Designing a minibinder against nucleoside 2-deoxyribosyltransferase

This site poses a problem of mixed chemistry: aromatic and aliphatic side chains lie among acids, bases and backbone groups that need hydrogen-bond partners. A binder has to cover the nonpolar surface without stranding the polar groups. The target was a nucleoside 2-deoxyribosyltransferase from a marine sediment metagenome, and the binder was a 64-residue helical protein.

Target sequence: MRVYISHSIRGKHGINATKEQMERNNELAKSFSRLIKNYFIHIDFYVPGDHDEFVLIAYDKKYLTEAQILSVDCEIVDRCNFVIALVPDGYMSRGMRIEADYAAAHGIPVLIVDGFTKETVDTINGQLARSIR

Starting binder: MIELDDEEFRRLMRAFLRRFGRRGALRFLSKAADDNPNARRLYEAFRRFFEEYGSDEEIDRFLQ

The two are predicted to dock like this:
């Protein structure tokens, strides 16, 4: 069972996000990822932010564009059983929408959640029951 | 032409191989190269590496 955790670095502020806002968004994603991995210990969660090589090397040194990095992520989504779209501020970034649209087009469910809550856990448990059939 | 040192190149190569394997990595980069000259340079670097290390076993040894 492999699950893709989609999240935004900039959140609702887009290109206007301050460094502080981006750090908070990354910490929310890291905290969510840590809590969910500890709760669902038998699921392989893929978190794009844990795999810095594409950002720190390929993107930052201009070998791949942002769109091409998103294509890497979509190829990974294709190998997952479902996607969790983490939207703590209710905003789905363009990159997240591309991943969600890709998943939908490929028959891969997308669960939209705003954080690590009982509702989120119940939603995931419902999807797990459907995905193992 | 590649601005990556050897360790950066190996890290990026390992990341691609773990996710896609050799064929998948080249397929992805070949597509990217059509739209992006920098991606073409990366594609050619990977392709030359795979030509030099012709088997998956040899690649695994090199990337250890």
């Amino acid at each position: 069972m492999r699950v893709y955790i989609s999240h935004s670095i900039r959140g609702k502020h887009g290109i206007n996000a301050t460094k502080e806002q981006m750090e908070r968004n990354n910490e929310l994603a890291k905290s969510f990822s840590r809590l969910i991995k500890n709760y669902f210990i038998h699921i392989d969660f893929y978190v794009p932010g844990d795999h810095d090589e594409f950002v720190l090397i390929a993107y930052d040194k201009k070998y791949l564009t942002e769109a091409q990095i998103l294509s890497v992520d979509c190829e990974i989504v294709d190998r997952c059983n479902f996607v969790i779209a983490l939207v703590p501020d209710g905003y789905m970034s363009r990159g997240m929408r591309i991943e969600a649209d890709y998943a939908a087009a490929h028959g891969i469910p997308v669960l939209i959640v705003d954080g690590f809550t009982k509702e989120t856990v119940d939603t995931i448990n419902g999807q797990l029951a459907r995905s193992i059939r | 032409m590649i601005e990556l040192d050897d360790e950066e190149f190996r890290r990026l190569m390992r990341a691609f191989l773990r996710r896609f394997g050799r064929r998948g990595a080249l397929r992805f980069l070949s597509k990217a190269a059509d739209d992006n000259p920098n991606a073409r340079r990366l594609y050619e670097a990977f392709r030359r590496f795979f030509e030099e290390y012709g088997s998956d076993e040899e690649i695994d040894r090199f990337l250890q």

At the start, binder helix 1 lay against target F54, I57 and their neighbours, helix 2 met target Q68, S71 and V72, and helix 3 reached the target loop around Y63. Every structure and binding effect here was computed rather than measured, and may be mistaken. Each design was made by substituting residues in the incumbent, the best binder so far, and was compared with it.

1. A15G+F20L was computed to be favorable and became the incumbent. In helix 1, binder A15 had rested against target E53 and F54, whereas glycine only grazed F54. Leucine at 20 kept the phenylalanine's contacts with target V72 and E75. Elsewhere, binder R11 gained a salt bridge to target E53, and binder L12 reached target Y63. The smaller side chains may have let the helix settle differently, though neither can be credited alone.

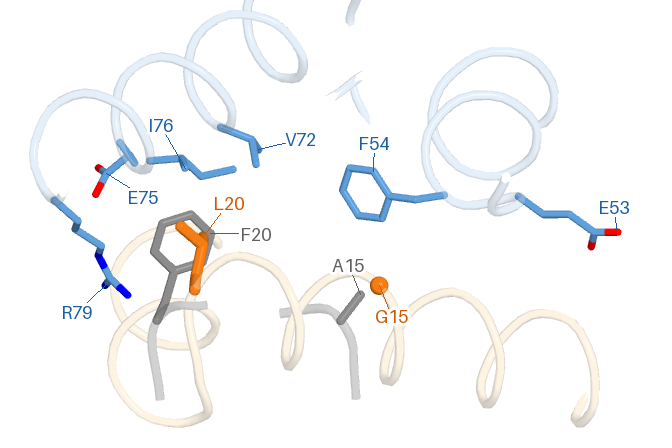
F20L and A15G near target E53, F54, V72 and E75, with old side chains gray, new ones orange and target residues blue. These views use one predicted model apiece and draw its polar contacts as dashes; a bond that most other predictions lack is treated as absent in the text.

2. With R18H+L20S, the binder was less likely to bind, by the model. In helix 1, binder R18 had formed a salt bridge with target D52, and binder L20 had covered target V72 and E75. The variant could not be placed reliably. Histidine is mostly neutral and serine offers little nonpolar surface, so both interactions may have suffered.

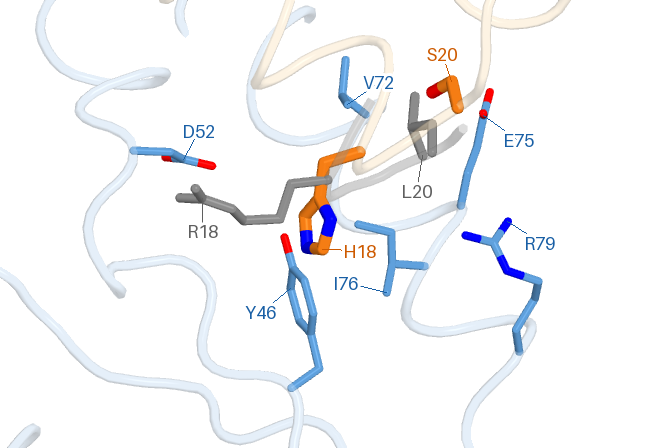
R18H and L20S beside target Y46, D52, V72 and E75.

3. F16L+L29E+A32E made the modelled interaction much weaker. Binder F16 in helix 1 had leaned on target F54, while L29 and A32 in binder helix 2 had skimmed target L64 and Q68, respectively. No dependable complex emerged. Acids this close to the interface could be costly to strip of water, but their effect cannot be separated from that of the leucine.

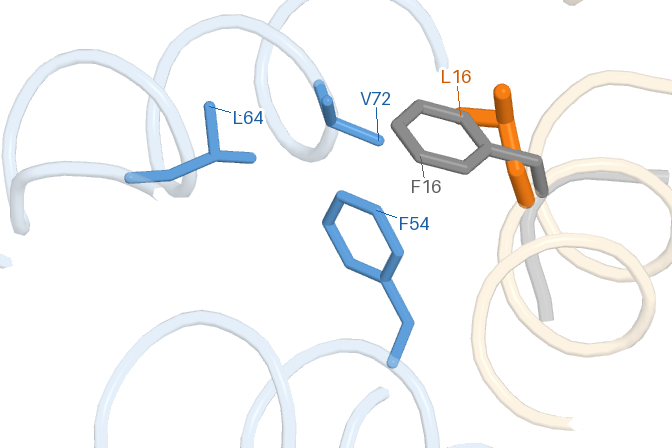
F16L with target F54, L64 and V72.

4. F16L+L20K+N38D was computed to be unfavorable. Binder L16 kept target F54 and added V72, and binder K20 formed a salt bridge with target E75. However, binder R27 lost its own bridge to that glutamate, so one ion pair replaced another. In helix 3, binder D38 lacked the hydrogen bond that asparagine had made to the target K62 backbone, plausibly because a carboxylate has no hydrogen to donate.

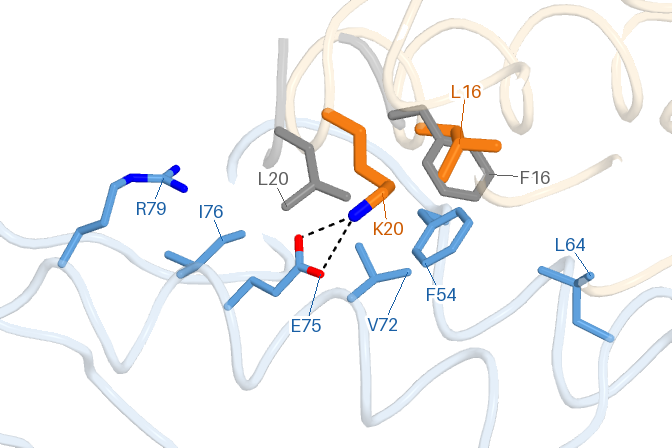
L20K and F16L among target F54, V72, E75 and R79.

5. The design carrying F16K+G24D was far less likely to bind, by the model, and its placement was uncertain. Lysine put a charge where binder F16 had met the ring of target F54, which probably suited that nonpolar patch poorly. Binder G24 had no consistent target contact, although an aspartate there might have disturbed helix 2.

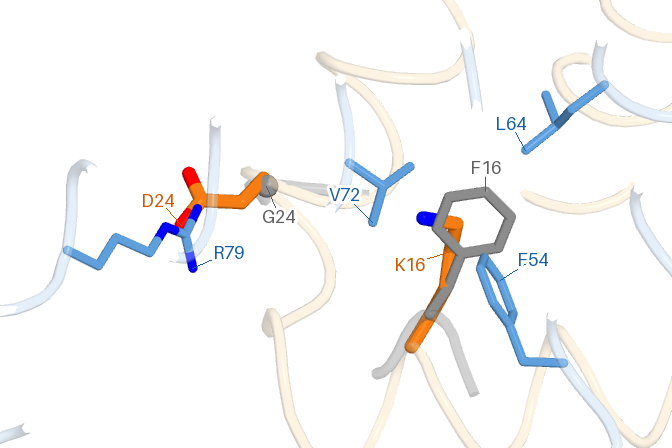
F16K and G24D laid onto the earlier design's pose, with target F54, L64, V72 and R79.

6. After I2M+L20W, the modelled interaction got much weaker. Binder I2, in the N-terminal loop, had touched target Y63, and binder L20 had fitted against target V72 and E75. Tryptophan may be too bulky for that spot, but with no trustworthy structure and a second substitution present, this remains a guess.

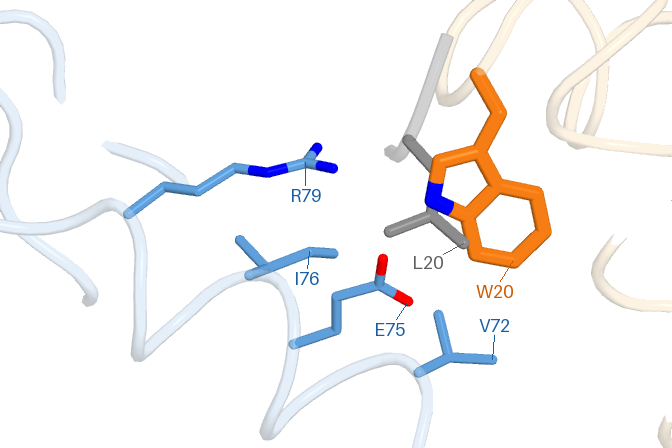
L20W next to target V72, E75, I76 and R79.

7. R11K+L12F made the modelled interaction stronger, and both helix 1 substitutions were carried forward. Lysine preserved the arginine's salt bridge to target E53 and its contact with target I57. Phenylalanine retained the leucine's target partners, F54, I57, A58 and Y63, and extended to L64. Binder F16 also gained target V72, while binder I2 and L4 let go of target Y63. Fuller coverage of the hydrophobic patch by the ring is a reasonable explanation, though it was not tested separately.

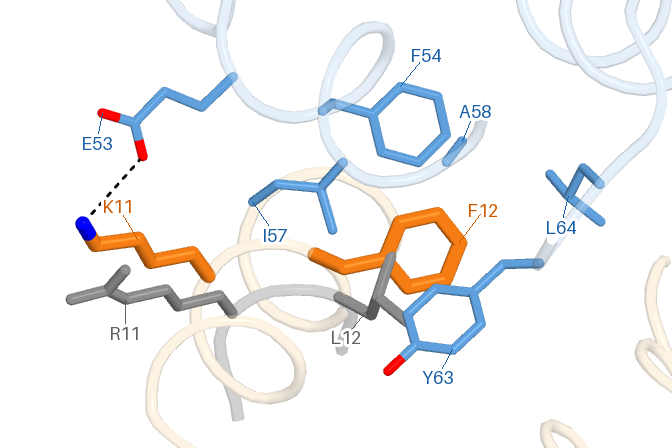
L12F and R11K with target E53, F54, I57, A58, Y63 and L64.

8. K11N+F28Y+A32L left the binder less likely to bind, by the model. In helix 2, binder Y28 kept target S71 and V72 and hydrogen-bonded to the target Q68 backbone, and binder L32 made fuller contact with Q68 than alanine had. The short, neutral binder N11, however, lost the salt bridge to target E53 and scarcely reached target I57. Binder N36 and N38 also lost some packing. These losses may have outweighed the gains.

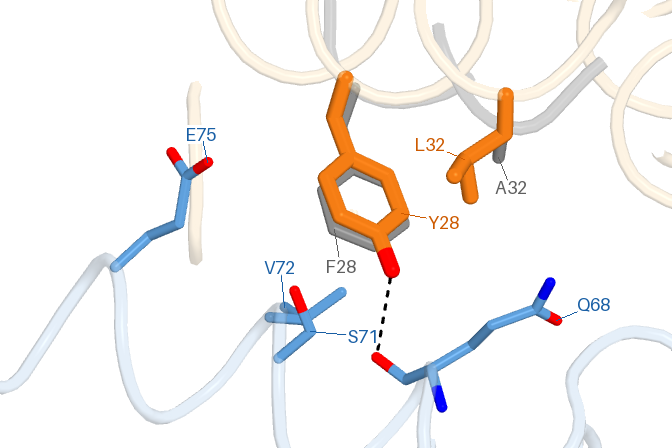
F28Y and A32L facing target Q68, S71, V72 and E75.

9. F12N+L42I was computed to be strongly unfavorable, and gave no reliable bound arrangement. Binder F12 had spanned target F54, I57, A58, Y63 and L64, a surface that a small polar amide would be expected to cover badly. In helix 3, binder L42 had also rested on target Y63, and the differently branched isoleucine may have added to the cost.

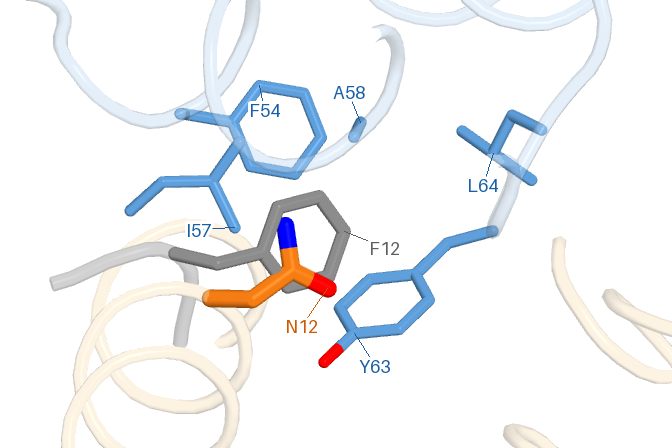
F12N amid target F54, I57, A58, Y63 and L64.

10. With E8Y+F16M+F28Q, the design was more likely to bind, by the model, and became the incumbent. In helix 2, binder F28 had simply lain against target Q68, S71 and V72. Glutamine stayed against S71 and V72 while hydrogen-bonding to target E75 and to both the side chain and backbone of S71. Binder K31 and D35 gained hydrogen bonds to target S71 and Q68, respectively. In helix 1, binder M16 kept target F54 and V72, and binder Y8 traded the glutamate's salt bridge with target K61 for packing against it. A better polar match along helix 2 may have helped, but the substitutions share the credit.

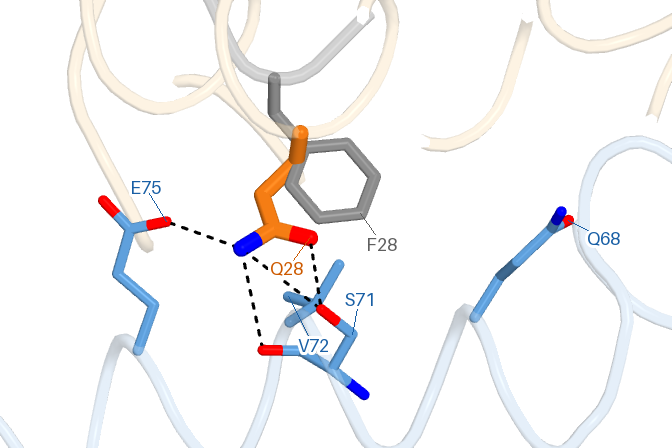
F28Q alongside target Q68, S71, V72 and E75.

11. M16A+A32S+A39L gave a much weaker modelled interaction, with no clear placement on the target. Alanine probably could not reach target F54 and V72 as binder M16 had. Binder A32 had sat against target Q68, and binder A39 in helix 3 had brushed target Y63 and L64, so larger residues there may also have upset the fit.

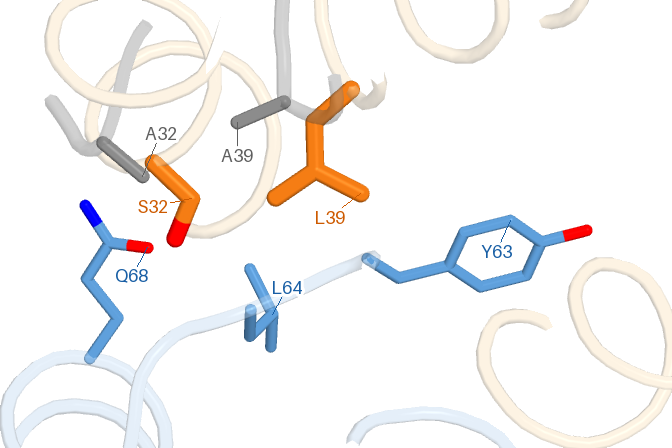
A32S and A39L laid onto the earlier design's pose, near target Y63, L64 and Q68.

12. Q28R+L29E, both in helix 2, was computed to be highly unfavorable. The new contacts could not be established. Although arginine might seem a natural partner for target E75, it is longer than glutamine and may not have reproduced the hydrogen bonds to target S71. As in design 3, L29E also put a charge where leucine had lightly touched target L64.

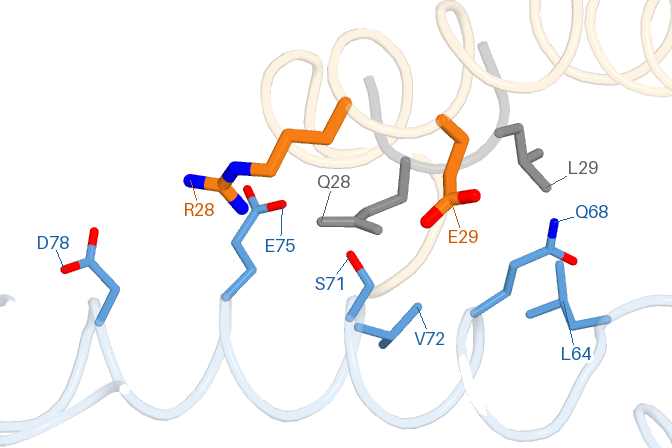
Q28R and L29E overlaid on the earlier design's pose, with target L64, S71, E75 and D78.

13. L20F+L42M made the design far less likely to bind, by the model. Binder F20 kept target V72, E75 and R79 and added I76, but the backbone hydrogen bond to R79 disappeared. Binder M42 met target Y63 as leucine had. Elsewhere, binder M16 lost target V72, binder R27 lost its bridge to target E75, and binder Q28 lost its bond to the target S71 backbone. The ring may have displaced its neighbours, which would agree with designs 1 and 6.

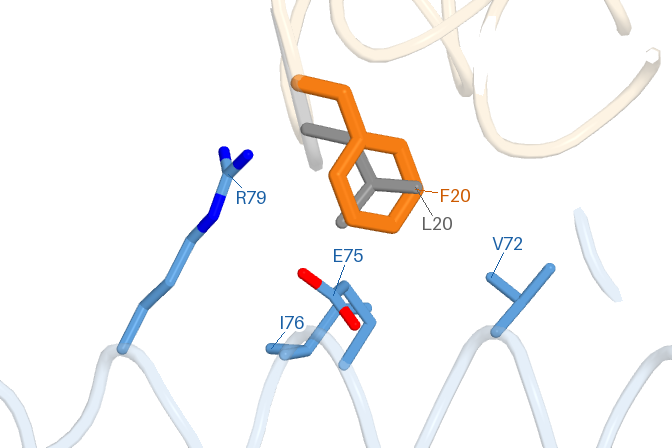
L20F beside target V72, E75, I76 and R79.

14. Under K11E+R27W+D35E, the modelled interaction got weaker. Binder E11 still touched target I57 but could not pair with the acidic target E53. In helix 2, binder W27 only grazed target E75, where arginine had formed a salt bridge, and binder E35 lost the aspartate's hydrogen bond to target Q68. Each substitution removed a polar interaction, so any of them could have contributed.

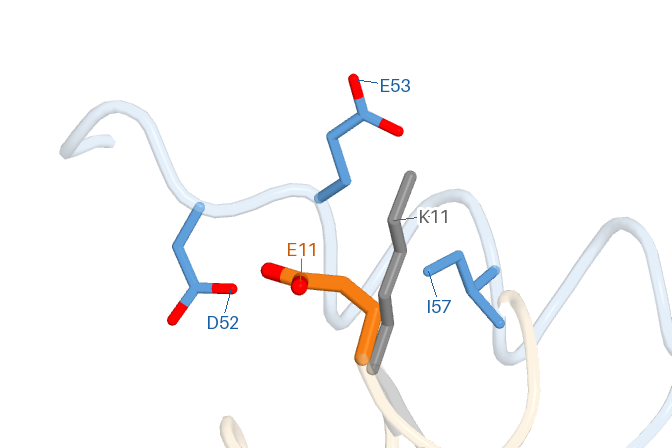
K11E near target D52, E53 and I57.

15. F12N+R27Q was computed to be very unfavorable, and no convincing complex was predicted. It removed both the ring that had covered target F54, A58, Y63 and L64 and the charge that had paired with target E75. F12N had fared similarly with a different companion in design 9, which suggests that the ring was the larger loss.

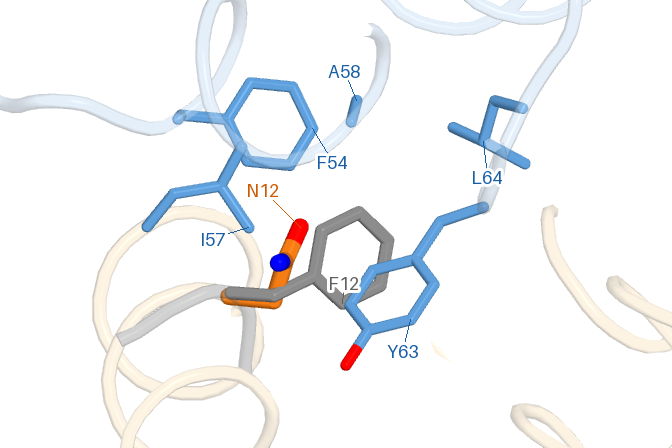
F12N laid onto the earlier design's pose, among target F54, A58, Y63 and L64.

16. N36D+N38Y+L42R was much less likely to bind, by the model. Binder N36, in the loop before helix 3, had hydrogen-bonded to target Q68 and the target Y63 backbone, and binder N38 to the target K62 backbone. Neither replacement held a steady contact. Binder R42 took up bonds to the same stretch of backbone, and binder F9 gained target Y63, but these apparently did not make up for the asparagines.

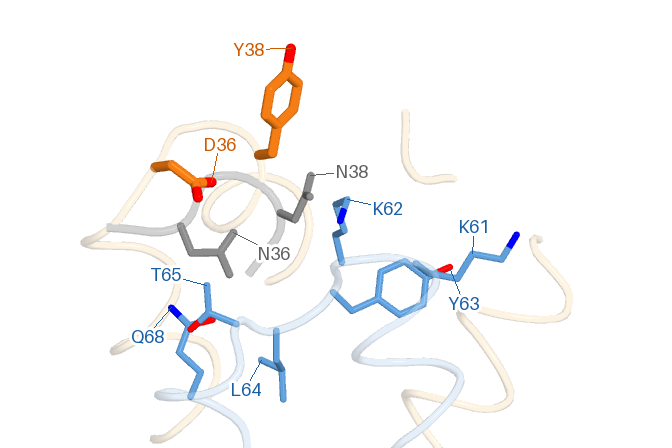
N36D and N38Y by target K62, Y63, L64 and Q68.

17. K11F+D35S weakened the modelled interaction. Binder S35 kept a hydrogen bond to target Q68, and binder F11 still lay against target I57, but the salt bridge to target E53 was gone. Together with designs 8 and 14, this suggests that position 11 benefits from a positive charge and that packing alone is a poor replacement.

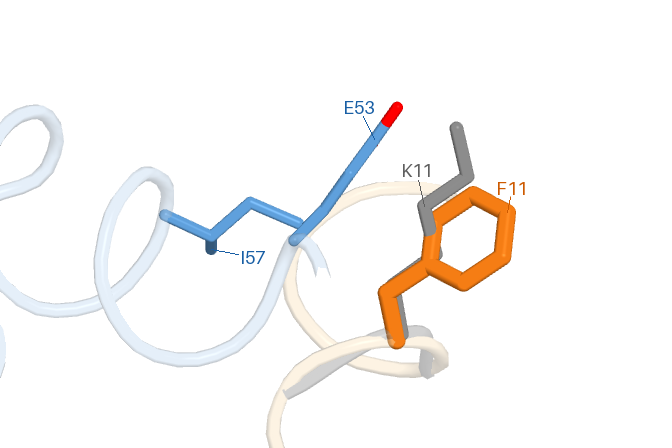
K11F with target E53 and I57.

18. R27K+N38L was computed to be unfavorable. Binder K27 maintained the salt bridge to target E75, although neighbouring binder Q28 lost its bond to the target S71 backbone. Binder L38 gained contact with target Y63 but gave up the hydrogen bond to the target K62 backbone. As in designs 4 and 16, the asparagine's amide may have been hard to replace.

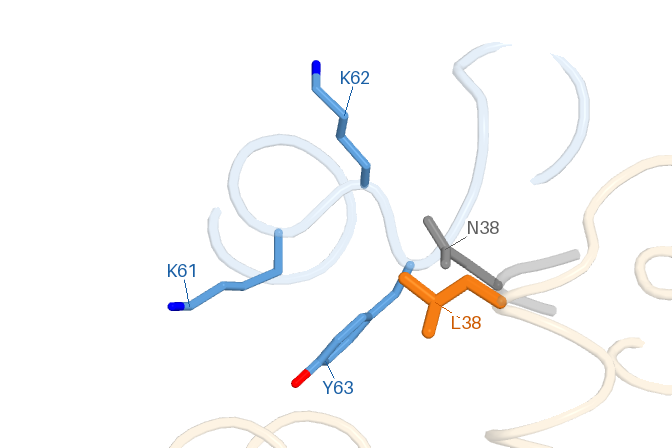
N38L next to target K61, K62 and Y63.

The best overall was design 10, which carried E8Y+R11K+L12F+A15G+F16M+F20L+F28Q and was far more likely to bind than the starting binder, by the model.

Final binder: MIELDDEYFRKFMRGMLRRLGRRGALRQLSKAADDNPNARRLYEAFRRFFEEYGSDEEIDRFLQ

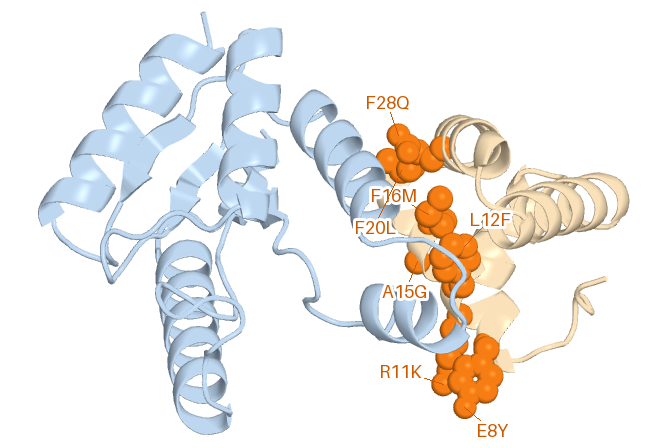
The whole final complex, with the target pale blue, the binder pale orange and side chains that differ from the start as orange spheres.

Because substitutions always came in groups, the preferences at single positions are inferences. On binder helix 1, the predictions favor nonpolar residues of well-matched size: phenylalanine at 12 against target F54, A58, Y63 and L64, methionine at 16 against target F54 and V72, and leucine at 20 against target V72 and E75. Around these, they favor positive charges at binder 11 and 27, facing target E53 and E75. Binder R19, which was never varied, also bridged to target D52.

Further along the binder, the predictions favor hydrogen-bonding amides: glutamine at 28 for target S71 and E75, and asparagines at 36 and 38 for target Q68 and the backbone of the K62–Y63 loop. They argue against small or charged residues in the nonpolar positions, aromatic bulk at binder 20, an acid at 29 and larger residues at 32. They also discourage giving up the charge at 11 or the amide at 38 for a side chain that offers only packing.